Mutating a nanobody against a UPF0033 domain-containing protein

The target is a UPF0033 domain-containing protein, or one domain of it: MAEANEELDVRGLNCPQPILRLRVGLKKIKPGQVLQVIATDPGSTRDIMTFCEQTDNTLLSSSQEAGNYIFFIQKD

The starting nanobody, with residues numbered sequentially along the chain: QVQLVESGGGLVQAGGSLRLSCAASGRYSRILANGWFRQAPGKERDIVAAIRVKNGHTYYADSVKGRFTISRDNAKNTVYLQMNSLKPEDTAVYYCNANYKDASSSSKRLSWGQGTQVTVSS

The two are predicted to dock like this:
Amino acid sequence: MAEANEELDVRGLNCPQPILRLRVGLKKIKPGQVLQVIATDPGSTRDIMTFCEQTDNTLLSSSQEAGNYIFFIQKD
Amino acid sequence: QVQLVESGGGLVQAGGSLRLSCAASGRYSRILANGWFRQAPGKERDIVAAIRVKNGHTYYADSVKGRFTISRDNAKNTVYLQMNSLKPEDTAVYYCNANYKDASSSSKRLSWGQGTQVTVSS
């Protein structure tokens, strides 16, 4: 439930807003928990990959569906 | 680079159990986390469970909590998914992945296995 999964909806937002919201969203969960992010900005995949490489957070998955980019990020 | 091989899938009756294995091999500095995902016909690949190697913290999707257990044998570099009380809804191809640091560049990388079929009959 609350600590098992959180969803962050950043559809309609463009750089840098998805990354700024991702930082806030990760503060809402505990280490080891997973945040699901849904975005529409095509640059989000690269930005999120770069963010996870530069931090201790882990990108577990990325995928596309119907114009949406879906990410699962595990907090350090 | 890391290669992952899943095993342990198969056909099982509802209420039964299966244990999936995912053995890691190849070149890496260290594995940071493992995940299990599943994809049913006509559906997207969804997260099932994850484990962080450093501290052992686990994550489970709500649909599998209390029935599935992710664990890891660090000596064998193998991650497991114990699946109990299986339901027909659990029928899917199960994929493991690994997030790891590359041996030479220290870059974080993600590798996927080829998948193993789990079929739960009623």

None of these binders was made or assayed, and every structure and binding effect described here is a prediction.

1. The binder receives R52→N and H57→V in CDR2 and K108→H in CDR3. Together they are predicted to be neutral. The starting design cannot be placed reliably on the target, so there are no old contacts to compare. In the variant, N52 hydrogen-bonds to target T58 and Q74, V57 rests against target Q74, and H108 lies on target M49 and E53. These contacts bring no clear advantage, and the starting design is kept.

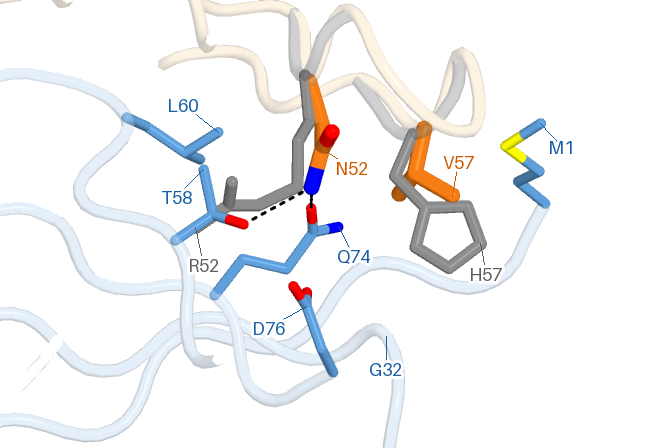
R52→N and H57→V near target T58, L60 and Q74, with the old binder laid onto the new pose, old side chains gray, new ones orange and target residues blue. Throughout, dashed lines are the polar contacts of just the one model drawn; the description keeps to bonds found in a majority of the models.

2. N99→T and K108→L both change CDR3. Predicted affinity is higher, and the variant becomes the best design so far. T99 hydrogen-bonds to the backbone of target L59, in a strand. L108 lies against that same leucine and the target's helical E53, to which its backbone also hydrogen-bonds. Replacing a flexible, charged lysine with leucine plausibly suits this partly nonpolar spot, though the two mutations cannot be credited separately.

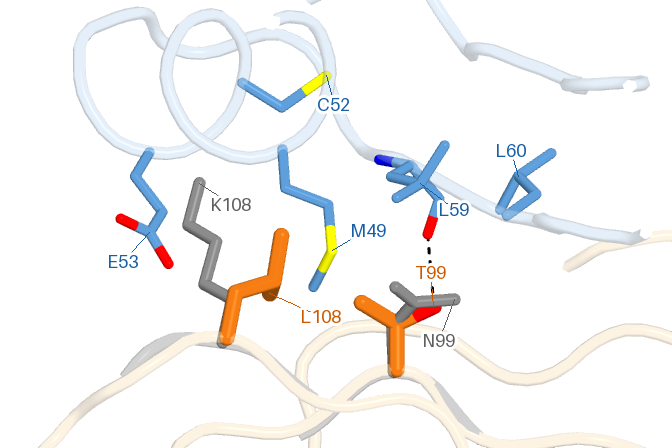
K108→L and N99→T beside target M49, E53 and L59, with the old binder laid onto the new pose.

3. R52→V in CDR2 is paired with L108→F in CDR3. The pair comes out behind in the prediction and is dropped. R52 had formed a salt bridge with target D76 and a hydrogen bond to the backbone of target D56, neither of which a valine side chain can make. Phenylalanine may also be too bulky for the leucine's place. The variant has no dependable binding mode, so either explanation remains an inference.

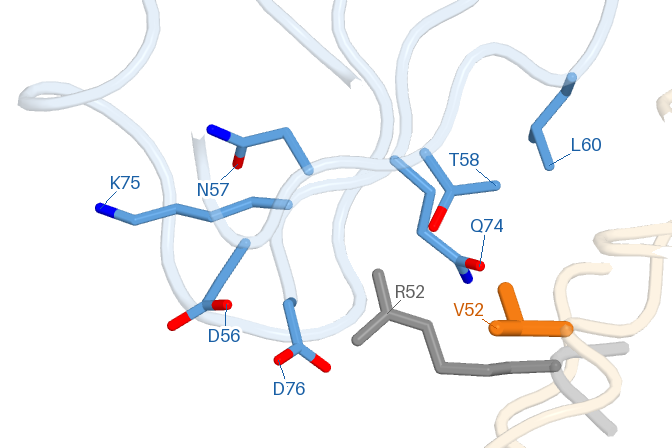
R52→V near target D56, Q74 and D76.

4. L110→V shortens a CDR3 side chain. The mutation is predicted to be neutral and is not adopted. Leucine touched target L59 and S61, while valine keeps only the contact with L59. An unfavorable approach between binder D46 and target E3, both negative, also disappears. Either nonpolar side chain seems adequate here.

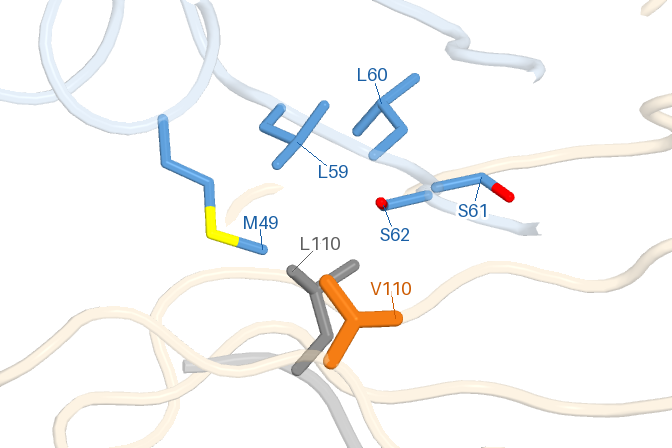
L110→V beside target L59, S61 and S62.

5. N55→D in CDR2 joins S107→G and L110→V in CDR3. Predicted affinity is much higher, and all three are carried forward. Position 55 has no lasting target contact before or after, and position 107 only grazes target E53. V110 lies against target L59 and S62, where leucine met L59 and S61.

Elsewhere, binder Q39 gains a hydrogen bond to target E65, W112 gains one to the backbone of target S62, and T99 settles against target L59. Binder E44 and D46 no longer crowd the like charges of target E65 and E3, although R52 loses its bond to target D56. Since L110→V alone made no difference, the gain probably requires one or both of the other mutations, perhaps acting through loop shape.

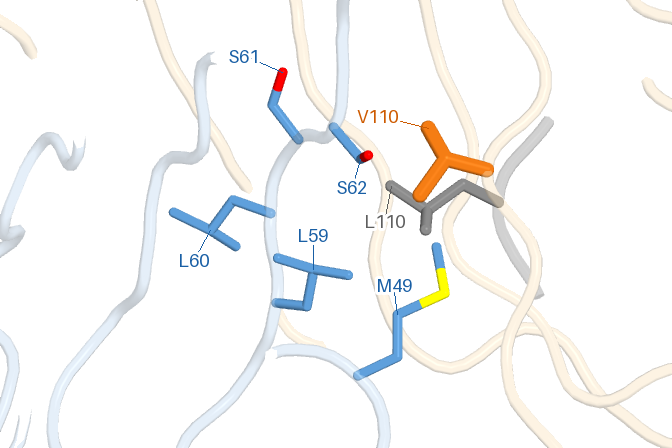
L110→V among target M49, L59 and S62.

6. A50→Y and Y59→L both alter CDR2. They are predicted to be strongly deleterious and are discarded. A50 sat against target L60, where a tyrosine may not fit. Binder Y59 hydrogen-bonded to the backbone of target E3 and leaned on target N5 and V34, and leucine has neither its hydroxyl nor its flat ring. No reliable complex emerges to show which change matters more.

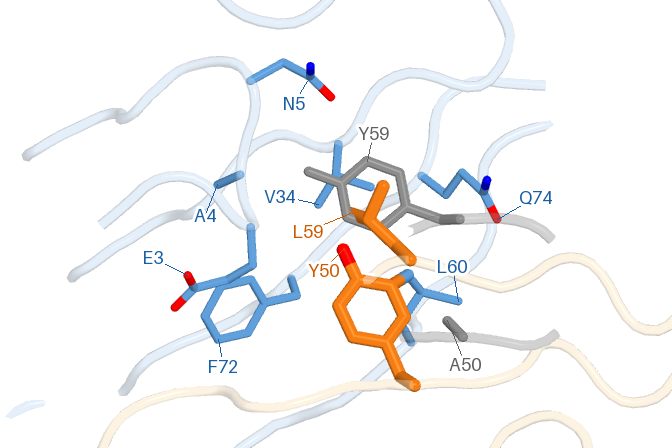
Y59→L and A50→Y near target E3, N5, V34 and L60.

7. A33→G in CDR1 is combined with R109→H in CDR3. The variant falls far behind in the prediction and is set aside. A33 only brushed target T58 and L60, and R109 had no persistent partner, yet the binder's placement becomes uncertain. The old contacts do not explain this, though glycine might loosen the binder's own structure.

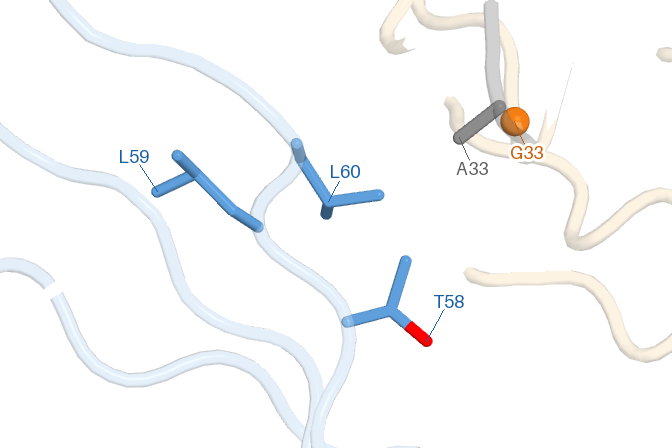
A33→G near target T58, L59 and L60.

8. K101→R and L108→I are conservative changes in CDR3. Predicted affinity is lower, so neither is kept. K101 made slight contact with target E53, which arginine does not maintain. I108 still rests against E53 and adds a backbone hydrogen bond to it. Farther away, binder Q39 loses its bond to target E65, and binder E44 comes close to that like charge. Small changes in the loop may thus disturb a distant part of the interface.

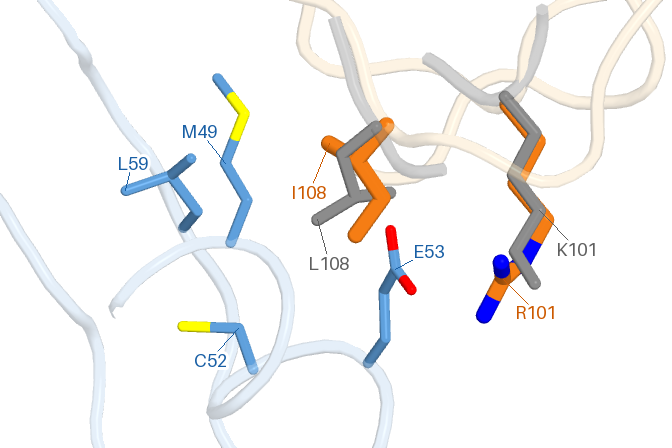
L108→I and K101→R beside target M49, E53 and L59.

9. R52→N and Y59→D in CDR2 accompany T99→K in CDR3. The combination is predicted to be highly deleterious and is rejected. It replaces the residues that formed a salt bridge with target D76 and hydrogen bonds to the backbones of target E3 and L59. Aspartate would also bring negative charge near E3. With the docking now uncertain, the loss cannot be assigned to any one mutation.

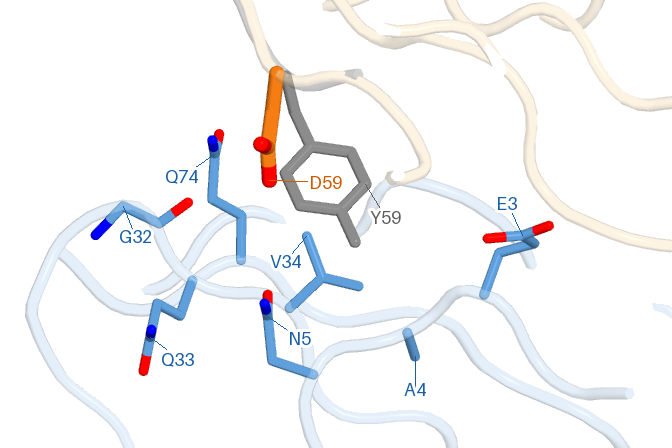
Y59→D near target E3, N5 and V34, with the variant laid onto the earlier design's pose.

10. Y59→I is tried alone in CDR2. It comes out behind in the prediction, and tyrosine stays. The hydrogen bond to the backbone of target E3 disappears, and the binder shifts so that I59 meets target E3, L60 and F72 instead of N5 and V34. Binder F37 leaves target F72, Q39 and D46 lose their hydrogen bonds to the target, and D46 nears the like charge of target E65. Nonpolar bulk apparently cannot replace a ring bearing a hydroxyl.

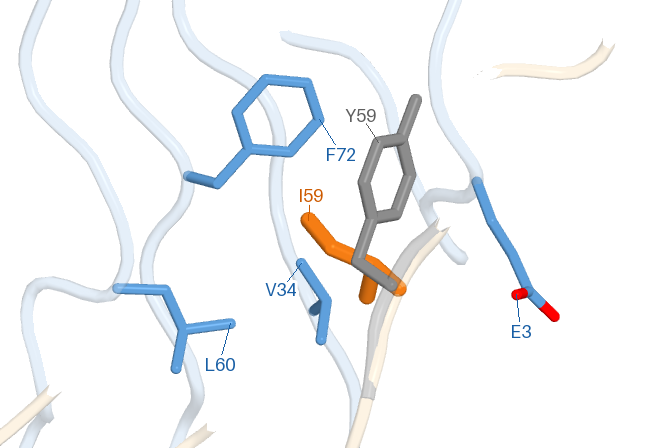
Y59→I among target E3, V34, L60 and F72, with the old binder laid onto the new pose.

11. V53→S puts a small polar residue into CDR2. It is predicted to be beneficial and joins the best design so far. Neither side chain has a sustained target contact. The variant even loses the salt bridge from binder R52 to target D76, along with the contacts of E44 with target E65 and V110 with target L59. The contacts do not account for the gain, but serine may suit the loop's shape or solvent exposure better.

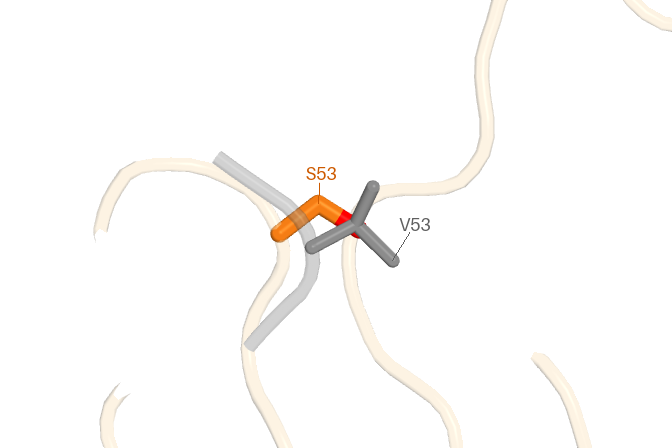
V53→S, with no target residue close enough to be drawn.

12. A50→I in CDR2 comes with T99→A and G107→A in CDR3. Predicted affinity is far lower, and the set is abandoned. Isoleucine adds bulk where A50 already met target L60. Alanine at 99 lacks threonine's hydroxyl and offers less surface to target L59, while alanine at 107 restricts a backbone that glycine left flexible. Any of these could explain why no convincing complex is found.

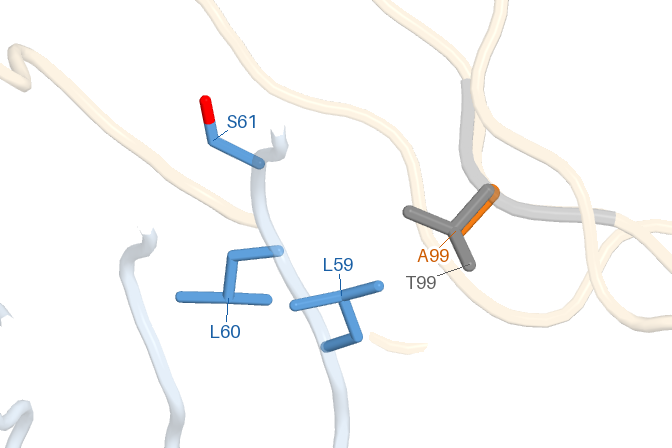
T99→A near target L59, L60 and S61, with the variant laid onto the earlier design's pose.

13. K54→H changes CDR2. The mutation is predicted to be deleterious, and lysine is retained. In the best design so far, K54 forms the salt bridge with target D76. Histidine, shorter and mostly uncharged at neutral pH, makes no stable target contact. Binder R52 resumes its own bridge to D76, but this apparently does not compensate.

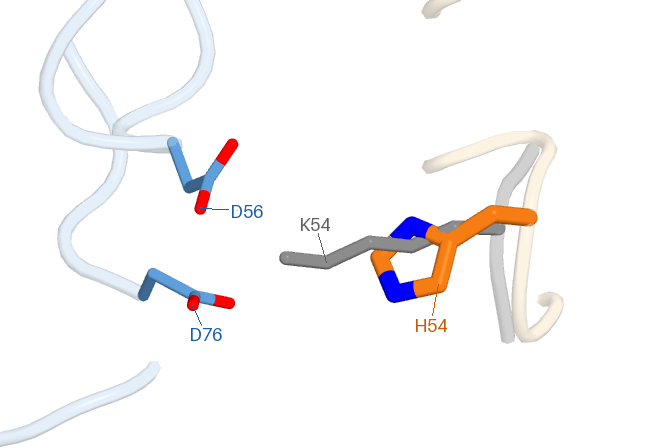
K54→H near target D56 and D76.

14. K54→N in CDR2 is joined by L108→G in CDR3. The prediction puts this variant far behind, and it is not pursued. Asparagine cannot form the salt bridge with target D76, and glycine removes the side chain that covered target M49, E53 and L59. Losing both anchors may be why the binder has no well-defined position on the target.

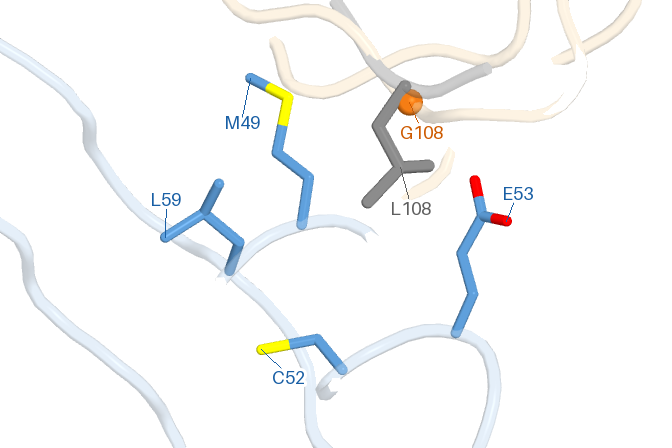
L108→G beside target M49, C52, E53 and L59.

15. Y59→K in CDR2 is combined with L108→I in CDR3. Predicted affinity drops sharply, and both are discarded. Binder Y59 had hydrogen-bonded to target N5 and the backbone of E3 while resting on V34. A flexible lysine is unlikely to reproduce this arrangement, even with an acidic residue nearby. Isoleucine also reshapes the contact with target M49, E53 and L59. The resulting complex is too uncertain to separate the effects.

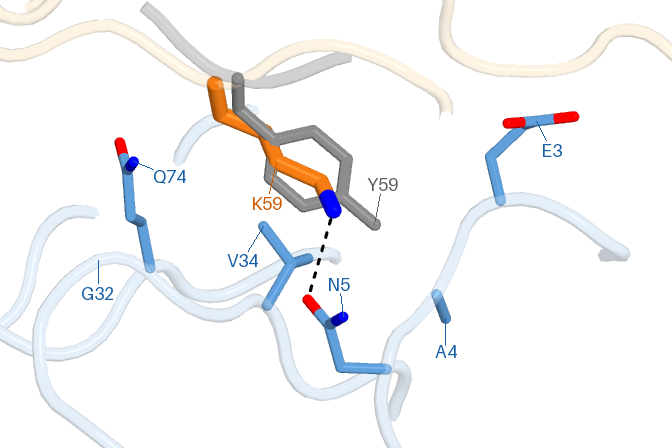
Y59→K near target E3, N5 and V34.

16. S106→H enlarges a CDR3 residue. It is neutral in the prediction, so serine remains. Both side chains merely skim target E53, and a new backbone hydrogen bond from binder L108 to E53 brings no evident benefit. This peripheral position seems to have room to spare.

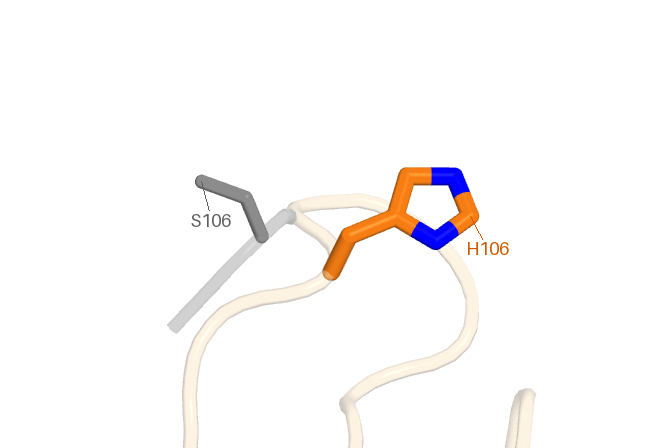
S106→H, with no target residue close enough to be drawn.

17. R52→N is now made alone in CDR2. It is predicted to be strongly deleterious, and arginine stays. R52 had only light contact with target T58, Q74, K75 and D76, whereas N52 hydrogen-bonds to T58. However, the binder shifts: F37 leaves target F72, Q39 loses its bond to target E65, and D46 loses its bond to the backbone of target E3. Arginine may help hold this orientation, which the poorly placed starting design of trial 1 had not established.

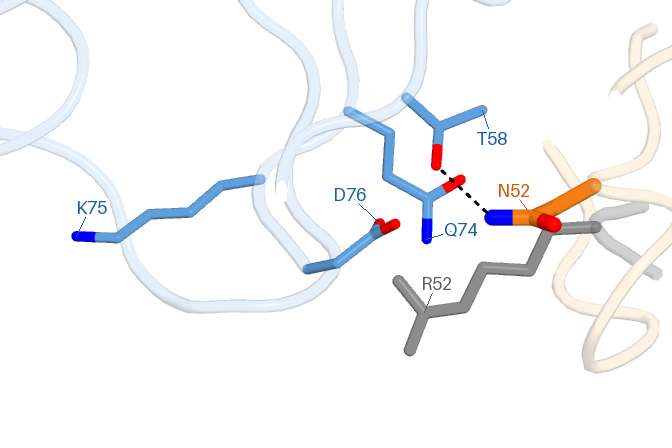
R52→N near target T58, Q74, K75 and D76.

18. L108→N introduces a polar side chain of similar size into CDR3. Predicted affinity is much lower, and leucine is kept. N108 touches target E53 and hydrogen-bonds to it through the binder backbone, but gives up target M49 and L59. Binder T99 also loses its packing against L59, K101 its salt bridge with E53, and D46 its bond to target E3. Leucine's nonpolar contacts therefore seem to support the surrounding interface.

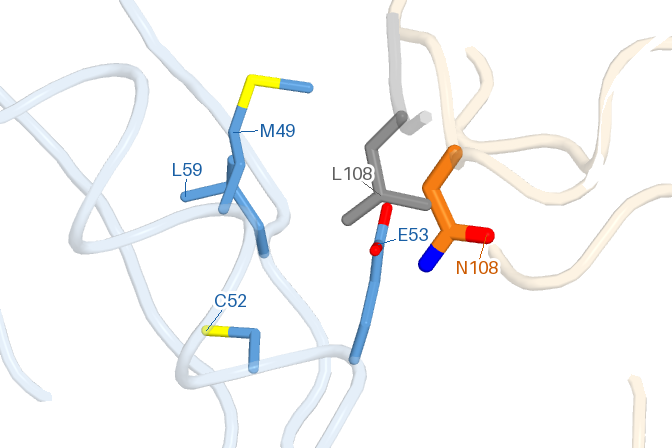
L108→N among target M49, C52, E53 and L59.

19. I31→L in CDR1 is tried with K101→R and S106→G in CDR3. The set is predicted to be neutral and is not adopted. Position 31 stays clear of the target, and G106 loses serine's faint contact with target E53. R101 lies against E53 without lysine's salt bridge. Meanwhile, binder L108 gains a backbone hydrogen bond to E53 and V110 regains target L59, so gains and losses may cancel.

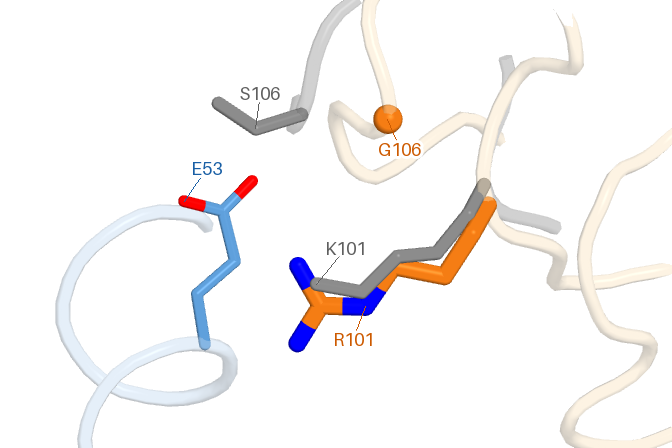
K101→R and S106→G near target E53.

The best design overall comes from trial 11 and carries V53→S, N55→D, N99→T, S107→G, K108→L and L110→V. Its predicted affinity is far higher than that of the starting design, and its interface is modelled with confidence.

Final sequence: QVQLVESGGGLVQAGGSLRLSCAASGRYSRILANGWFRQAPGKERDIVAAIRSKDGHTYYADSVKGRFTISRDNAKNTVYLQMNSLKPEDTAVYYCNATYKDASSSGLRVSWGQGTQVTVSS

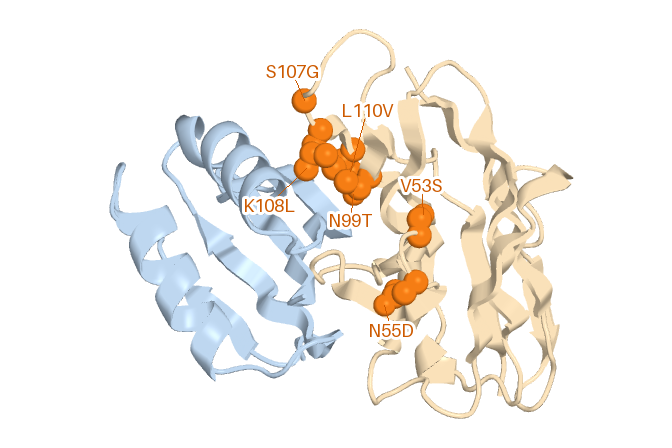
The final complex, with the target pale blue, the binder pale orange and side chains that differ from the start shown as orange spheres.

The predictions favor a binder that follows the target strand from L59 to S63 and holds on at both sides. Binder N97, T99 and W112 hydrogen-bond to the backbones of target L60, L59 and S62, while F37 and I47 cover target F72. At 108, leucine is preferred, spanning target M49, E53 and L59, and either leucine or valine serves at 110. Binder position 59 favors tyrosine, whose ring and hydroxyl suit target V34, E3 and N5.

The acidic rim of the target favors long, positive side chains: binder K54 pairs with target D76, R52 lies nearby, and K101 pairs with target E53. Binder Q39 supplies a neutral hydrogen-bonding partner for target E65. Away from direct contact, the predictions prefer serine to valine at 53. They also support keeping D55 with G107, a small residue at 50 and threonine at 99, though these were only changed alongside other positions.

The changes to avoid are a polar replacement such as asparagine for L108, the loss of the ring at 59, and shorter, uncharged residues at 52 or 54. Crowding binder E44 or D46 against the target's glutamates also looks unfavorable, and a new local hydrogen bond is a poor trade in these predictions if it shifts the binder off its other contacts.